# Substitutions in a minibinder directed at the RQC P-site tRNA stabilizing factor

The target was the RQC P-site tRNA stabilizing factor from Eubacterium.

Target sequence: MRVDKFLKNARLIKRRTVGKAACDGGRIMINGKEAKPGSRLKVGDILTIAYGDGEQKIEVLELLEHAPKDKATEMYREL

Starting minibinder sequence: HHSLQQQQREAAARREARHMSAIALLVQLHIMLDLFQAGRITGRQALRLFNIFRPFIPRRRDPAAMREYRRLRRRLERAIRQ

Modelled complex:
């Protein structure tokens, strides 16, 4: 699953265009390495979302193609 | 009352913002709003970054960027009150 789709489905970054721009801006890391356009995630990957004075670090638990709002938080766990 | 680490992070964020484009600043503010609505950060954390970025939005060179900033800030403030 592309990282921008995952971020949208998990409701961490709701717009794929914003998720892609975040990748292009170096704000998204997969396993400590900057995400590329078209980067794909697998279960167990560590995703980091950087913002100005902090970061959110998560582990990918599930790659749900269609995630209801109440299941979106089951797609990852916070680190 | 603020920790030294928090003050250092805020100073670093301000320093970085000085060199960012209006588009890059607005992308980060979109992320902050979405993370707040997802329950991943507090409203105070989101407002702090909005306040840090405000002086760097090029009001006169790019009035559309300032309009988008104000729109996003209103959305955040409304969401916090709910």
């Amino acid at each position: 699953m592309r990282v921008d789709k995952f971020l949208k489905n998990a409701r961490l970054i709701k717009r794929r265009t914003v998720g892609k721009a975040a990748c292009d801006g170096g704000r998204i890391m997969i396993n400590g390495k900057e995400a590329k356009p078209g980067s794909r995630l697998k279960v167990g990957d560590i995703l980091t979302i950087a913002y100005g004075d902090g970061e959110q670090k998560i582990e990918v638990l599930e790659l749900l193609e269609h995630a209801p709002k109440d299941k979106a938080t089951e797609m990852y766990r916070e680190l | 009352h603020h920790s030294l680490q928090q003050q250092q992070r805020e100073a670093a964020a301000r320093r970085e913002a000085r060199h960012m484009s209006a588009i890059a600043l607005l992308v980060q503010l979109h992320i902050m709003l979405d993370l707040f609505q997802a329950g991943r950060i507090t409203g105070r954390q989101a407002l702090r970054l909005f306040n840090i970025f405000r002086p760097f939005i090029p009001r006169r060179r790019d009035p559309a960027a300032m309009r988008e900033y104000r729109r996003l800030r209103r959305r955040l403030e409304r969401a916090i009150r709910q």

All structures were computed rather than measured, and each reported effect rests on a structure prediction model's score for the interface.

## 1. D34Q+R40G

The first variant combined D34Q in binder helix 2 with R40G in the following loop, and it was inferior to the starting design by the score. The substitutions neutralized an acidic side chain and replaced a long basic one with flexible glycine. Neither design could be placed reliably on the target, so contacts offered no explanation. The starting design remained the running best.

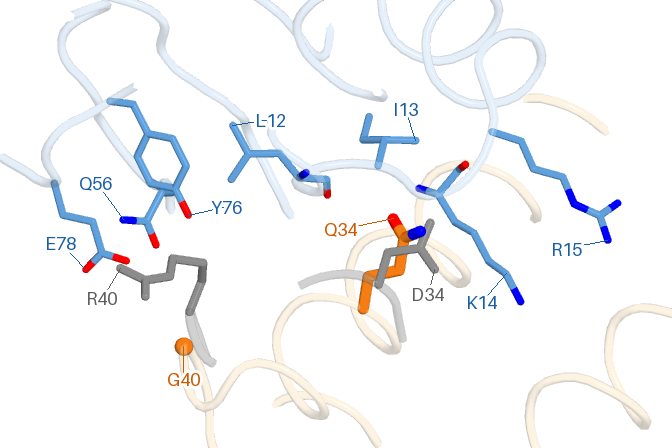
Binder substitutions D34Q+R40G with target residues including L12, K14, Q56 and E78; old side chains are gray, new ones orange and target residues blue. These views use one predicted model apiece and draw its polar contacts as dashes; some don't hold up in repeat predictions, and the text doesn't count them.

## 2. I41Q

I41Q, in the loop between binder helices 2 and 3, was predicted to impair binding. A branched hydrocarbon gave way to a polar amide, which is generally more costly to bury. The binder's position was uncertain both before and after, however, so the decline could not be traced to any interaction. The substitution was discarded.

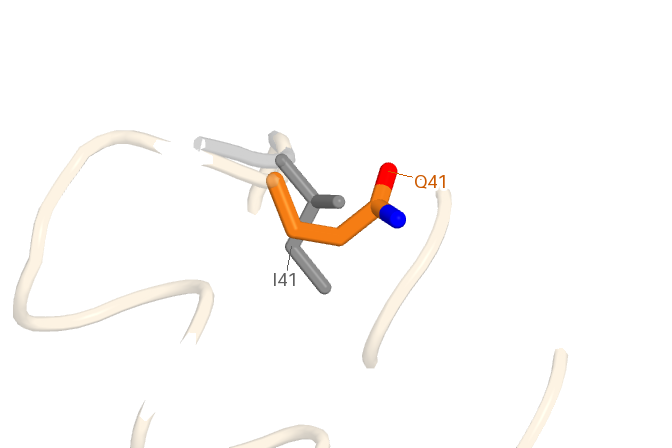
Binder substitution I41Q, with the old binder laid onto the new pose and no target residue close enough to be drawn.

## 3. R9E

The charge reversal R9E in binder helix 1 was predicted to be deleterious relative to the starting design. Exchanging arginine for glutamate lowers the net charge and can alter ion pairs along a helix, but without a dependable model of either complex the cause remained unknown. The binder kept R9.

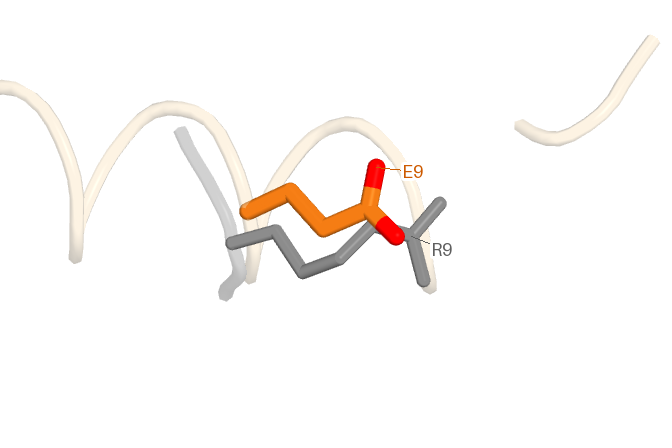
Binder substitution R9E, with the old binder superimposed on the new pose and no target residue near enough to appear.

## 4. M32A

M32A, in binder helix 2, was predicted to boost binding greatly. Whereas the starting design had no well-defined position, this variant settled against the target, with A32 just grazing target Y51. So marginal a contact was unlikely to account for the gain. More plausibly, the long methionine had obstructed the approach of the tyrosine ring, and alanine made room for it while still favoring a helix.

In the resulting model, binder I31, I41 and L49 all lay against target Y51. Binder Q28 hydrogen-bonded to target R27 and the backbone of target G52, while binder R40 formed a salt bridge with target E78. This variant became the running best.

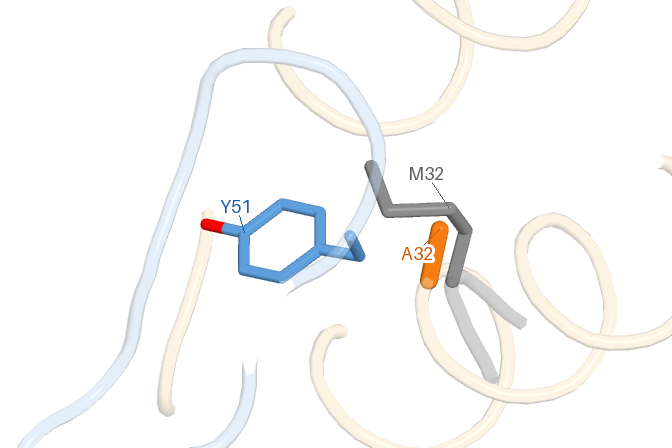
Binder substitution M32A beside target Y51.

## 5. Q28T

With Q28T in helix 2, the binder was predicted to bind worse than the running best. Glutamine had rested against target R27 and hydrogen-bonded to it and to the target G52 backbone, whereas threonine only packed against target Y51. The shorter, β-branched side chain probably could not reach the same polar partners.

Other contacts shifted as well. Binder I31 left target Y51 and met target R27, binder V27 lost target A22, and binder Q6 and E10 approached target D53. The variant was not carried forward.

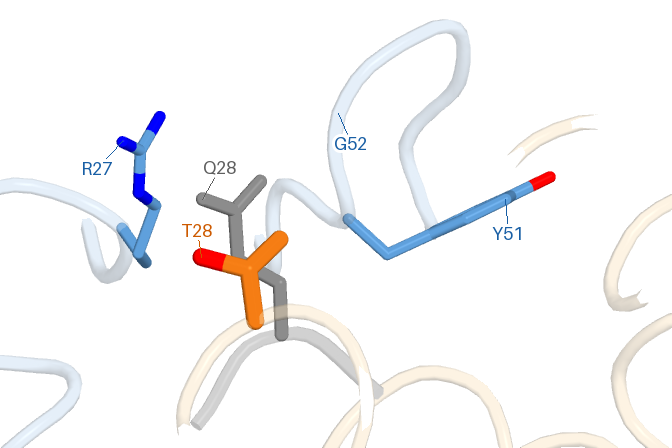
Binder substitution Q28T with target R27, Y51 and G52.

## 6. I41W

The binder loop substitution I41W was predicted to diminish binding sharply. Isoleucine had fitted against target Y51 and Q56, but with tryptophan the binder no longer had a reliable placement. Both residues are hydrophobic, which suggested that the size or shape of the indole ring was at fault. The running best was unchanged.

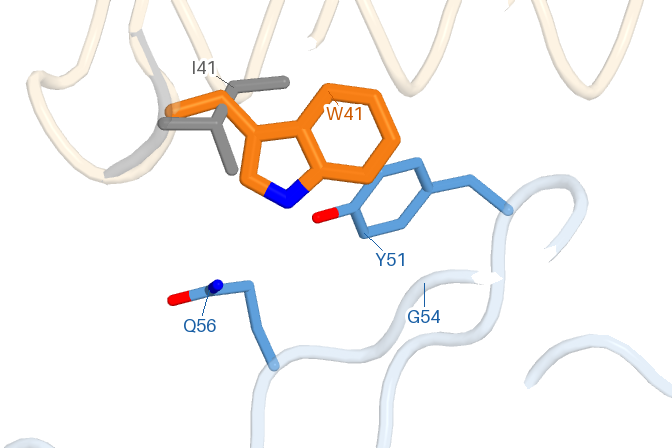
Binder substitution I41W, with the variant laid onto the earlier design's pose beside target Y51, G54 and Q56.

## 7. I41M

I41M, at the same loop position, was far inferior to the running best by the score. Methionine kept isoleucine's contact with target Y51 but not that with target Q56, which instead hydrogen-bonded to the backbone of binder R40. Binder L49 also lost its packing against target G52. A flexible, unbranched chain apparently made a poor replacement for compact isoleucine, despite its similar volume, and I41 was retained.

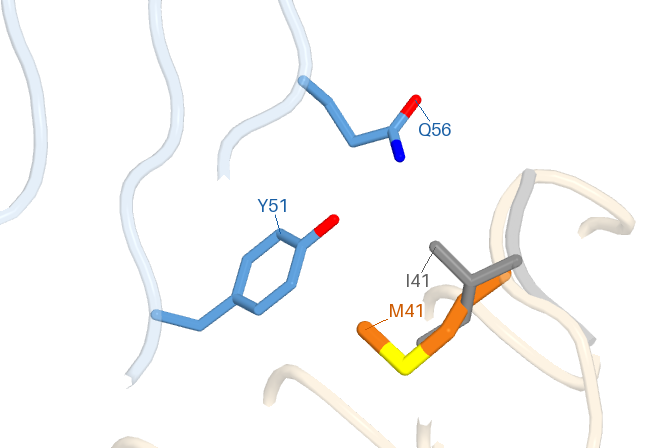
Binder substitution I41M with target Y51 and Q56.

## 8. R40P

R40P, at the neighboring position in the binder loop, was predicted to be neutral. Arginine had stretched across target L12, Q56, Y76 and E78, pairing its charge with the last of these. Proline touched only Q56 and E78 and could form no salt bridge. Nearby, binder L35 gained contact with target I49, and binder I41 lost target Q56.

The salt bridge thus seemed dispensable, as ion pairs exposed to water often are, although the rigidity of proline or the new packing may have offset its loss. The running best kept R40.

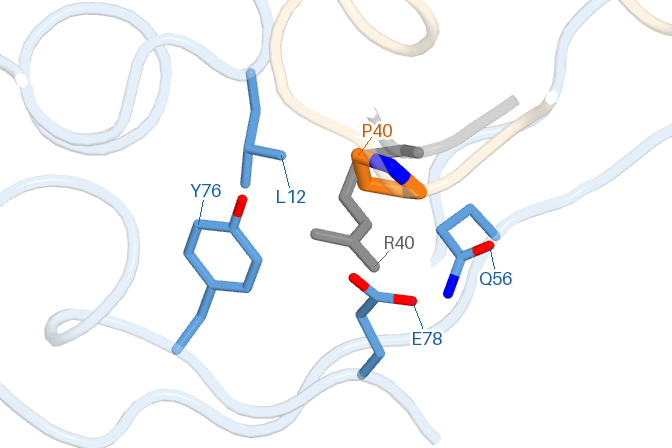
Binder substitution R40P with target L12, Q56, Y76 and E78.

## 9. Q28H

Q28H in binder helix 2 was predicted to impair binding severely. Glutamine had linked target R27 and the target G52 backbone, but the histidine complex was too uncertain for its contacts to be read. Histidine can also form hydrogen bonds, yet its rigid ring probably could not reproduce the reach and geometry of the flexible amide. The substitution was rejected.

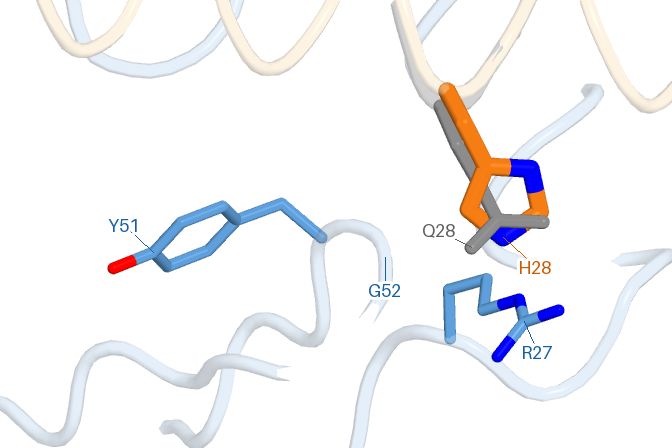
Binder substitution Q28H with target R27, Y51 and G52.

## 10. I31R

The variant bearing I31R in helix 2 was predicted to bind much worse than the running best. Isoleucine had packed against target I13 and Y51, and with arginine no dependable arrangement of the complex emerged. A likely reason was the cost of fitting a long, charged side chain against a largely nonpolar patch. Binder I31 was kept.

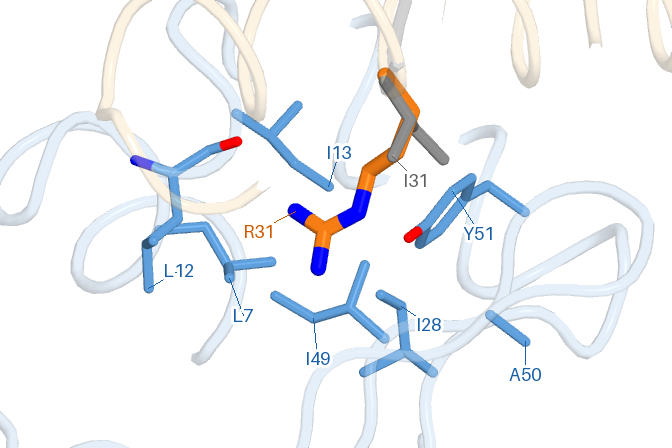
Binder substitution I31R, with the variant laid onto the earlier design's pose among target residues including L12, I13, I49 and Y51.

## 11. L25I+Q28N

The pair L25I+Q28N, both in binder helix 2, was predicted to be strongly deleterious. Position 25 made no consistent target contact as either leucine or isoleucine. Asparagine at position 28 preserved the packing against target R27 and the hydrogen bond to the target G52 backbone, but lost the hydrogen bond to R27. Binder I31 and F53 gained contacts with target R27 and G52, respectively.

Shortening the amide side chain by a methylene may have been responsible, in line with the threonine and histidine results. An effect of L25I on the binder's own fold could not be excluded, and neither substitution was adopted.

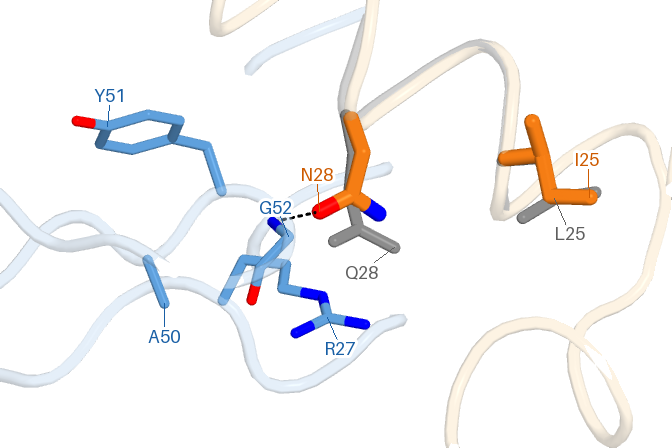
Binder substitutions L25I+Q28N with target R27, A50, Y51 and G52.

## 12. M20A+I23A

M20A+I23A, which placed alanines in the loop before binder helix 2 and in that helix, was predicted to improve binding. Binder M20 had only brushed target R27, and neither I23 nor the new alanines touched the target consistently.

The new contacts arose in binder helix 1, where Q6 hydrogen-bonded to target D53 and A13 met target G52, although E10 also came near the like charge of target D53. Removing bulk may have let this helix settle closer to the target loop, but the contributions of the two substitutions could not be separated. Both joined M32A in the running best.

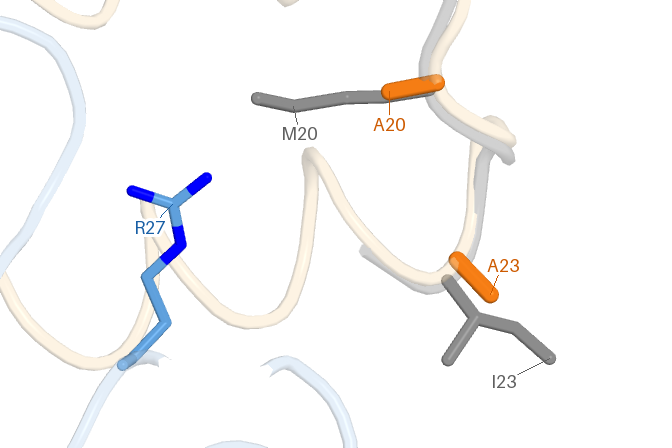
Binder substitutions M20A+I23A with target R27.

## 13. Q6K+A13N

Q6K+A13N, in binder helix 1, was inferior to the new running best by the score. Lysine lost glutamine's hydrogen bond to target D53 and, despite its complementary charge, found no lasting partner on the target. Alanine at position 13 had lain against target G52 and D53, whereas asparagine engaged only D53, hydrogen-bonding to its side chain and backbone.

Binder E10 was no longer close to target D53, but the salt bridge from binder R48 to that aspartate also disappeared. The new hydrogen bonds may therefore have merely displaced existing interactions. Neither substitution was tested alone, and both were dropped.

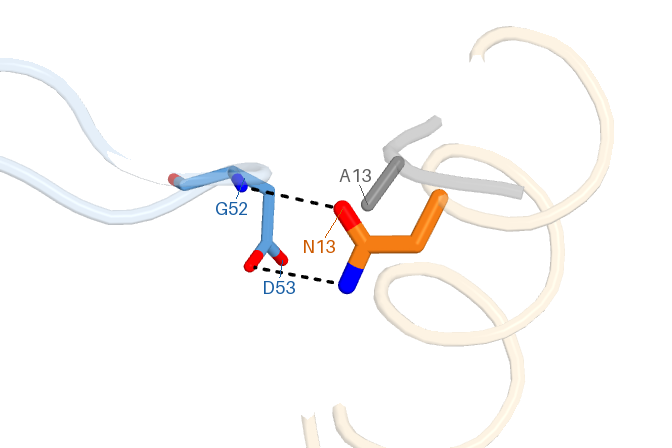
Binder substitution A13N with target G52 and D53.

## 14. L49T

L49T in binder helix 3 was predicted to be beneficial. Leucine had packed against target Y51 and G52. Threonine gave up the glycine contact, stayed against the tyrosine and added a hydrogen bond to target D53. With both a methyl and a hydroxyl group, it appeared well suited to a place where an aromatic ring adjoined an acidic loop.

Elsewhere, binder A32 now packed against target Y51, binder I31 reached target R27, and binder R40 hydrogen-bonded to target Y76. L49T was added to the running best.

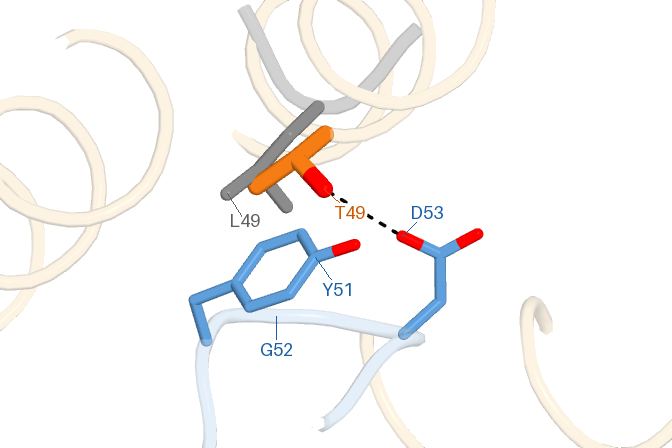
Binder substitution L49T with target Y51, G52 and D53.

## 15. I41V+F53D

I41V+F53D, which altered the binder loop and helix 3, was predicted to diminish binding greatly. Valine maintained isoleucine's contacts with target Y51 and Q56, whereas aspartate lost the packing of phenylalanine against target G52. Binder Q6 and E10 withdrew from target D53, and binder A13 from target G52, although binder R48 gained packing against target D53.

These changes pointed toward F53D, which removed an aromatic surface and introduced negative charge near an acidic target loop. However, every other replacement of binder I41 had also been unfavorable, so valine may have contributed. The variant was set aside.

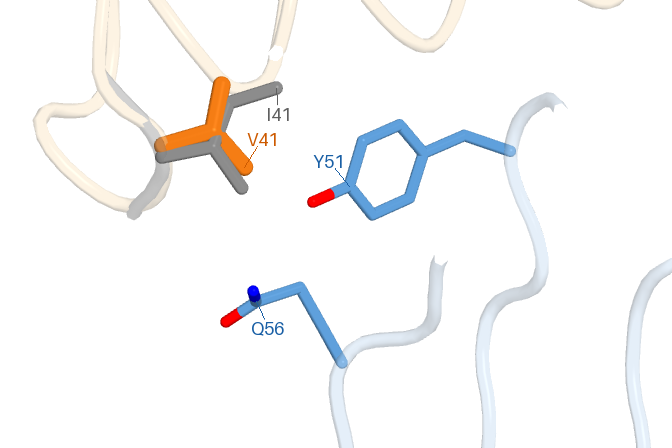
Binder substitution I41V with target Y51 and Q56.

## 16. I52L

I52L in binder helix 3 was comparable to the running best by the score. Isoleucine had contacted target D53, and leucine lay against target G52 instead. Binder L35 gained target I49, while binder Q6, A13 and A32 lost their respective contacts with target D53, G52 and Y51. The position seemed to tolerate either isomer, and the running best kept I52.

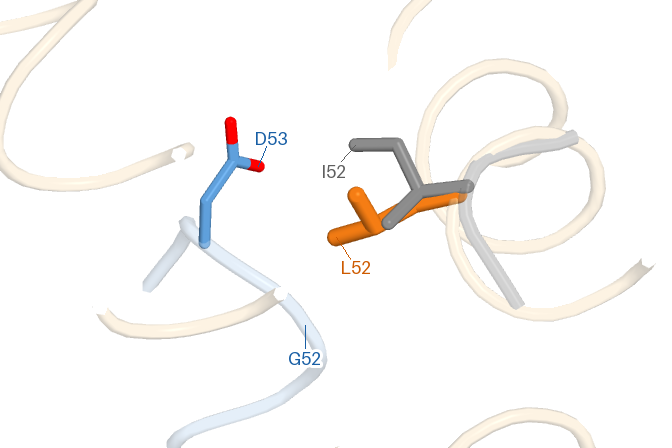
Binder substitution I52L with target G52 and D53.

## The resulting design and the target's preferences

The best design overall carried M20A+I23A+M32A+L49T. It was predicted to bind far better than the starting design, and its interface was modelled with confidence.

Final minibinder sequence: HHSLQQQQREAAARREARHASAAALLVQLHIALDLFQAGRITGRQALRTFNIFRPFIPRRRDPAAMREYRRLRRRLERAIRQ

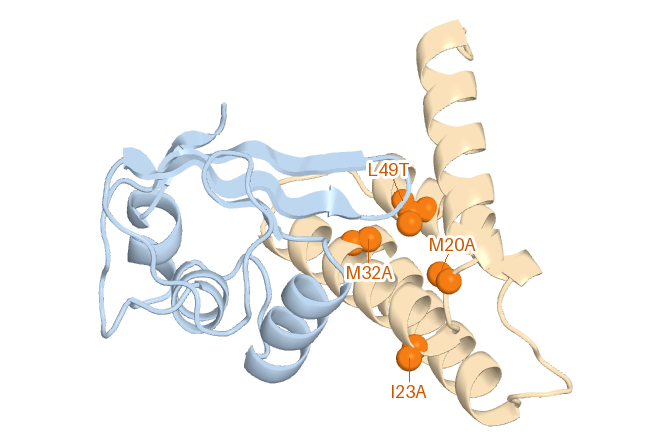
The whole final complex, with the target pale blue, the binder pale orange and the side chains that differ from the start as orange spheres.

The predictions favored a binder that fitted closely around target Y51, using Q28, I31, A32 and L35 from helix 2, I41 from the loop and T49 from helix 3. The largest gain came from a small side chain at binder position 32. Hydrophobic isoleucine was preferred to arginine at position 31, and isoleucine surpassed the polar, bulkier and more flexible alternatives at position 41. At position 28, only glutamine among the residues tried was modelled hydrogen-bonding to both target R27 and the target G52 backbone.

Around target G52 and D53, the predictions favored a small hydroxyl-bearing residue at binder position 49. They also favored alanines at binder positions 20 and 23, away from direct contact, and the retention of binder Q6, A13 and F53, although this evidence came only from paired substitutions. Binder positions 40 and 52 were more permissive, accepting proline and leucine, respectively. Other contacting binder residues, including V27, H30, L35, Q37 and R48, were never varied, so their requirements remained unknown.

The predictions argued against bulk at binder positions 32 and 41, positive charge at position 31, a shorter or more rigid side chain at position 28 and, less certainly, an acidic residue at position 53. Overall, they favored compact nonpolar packing around target Y51, bordered by polar side chains of suitable length to meet target R27 and D53.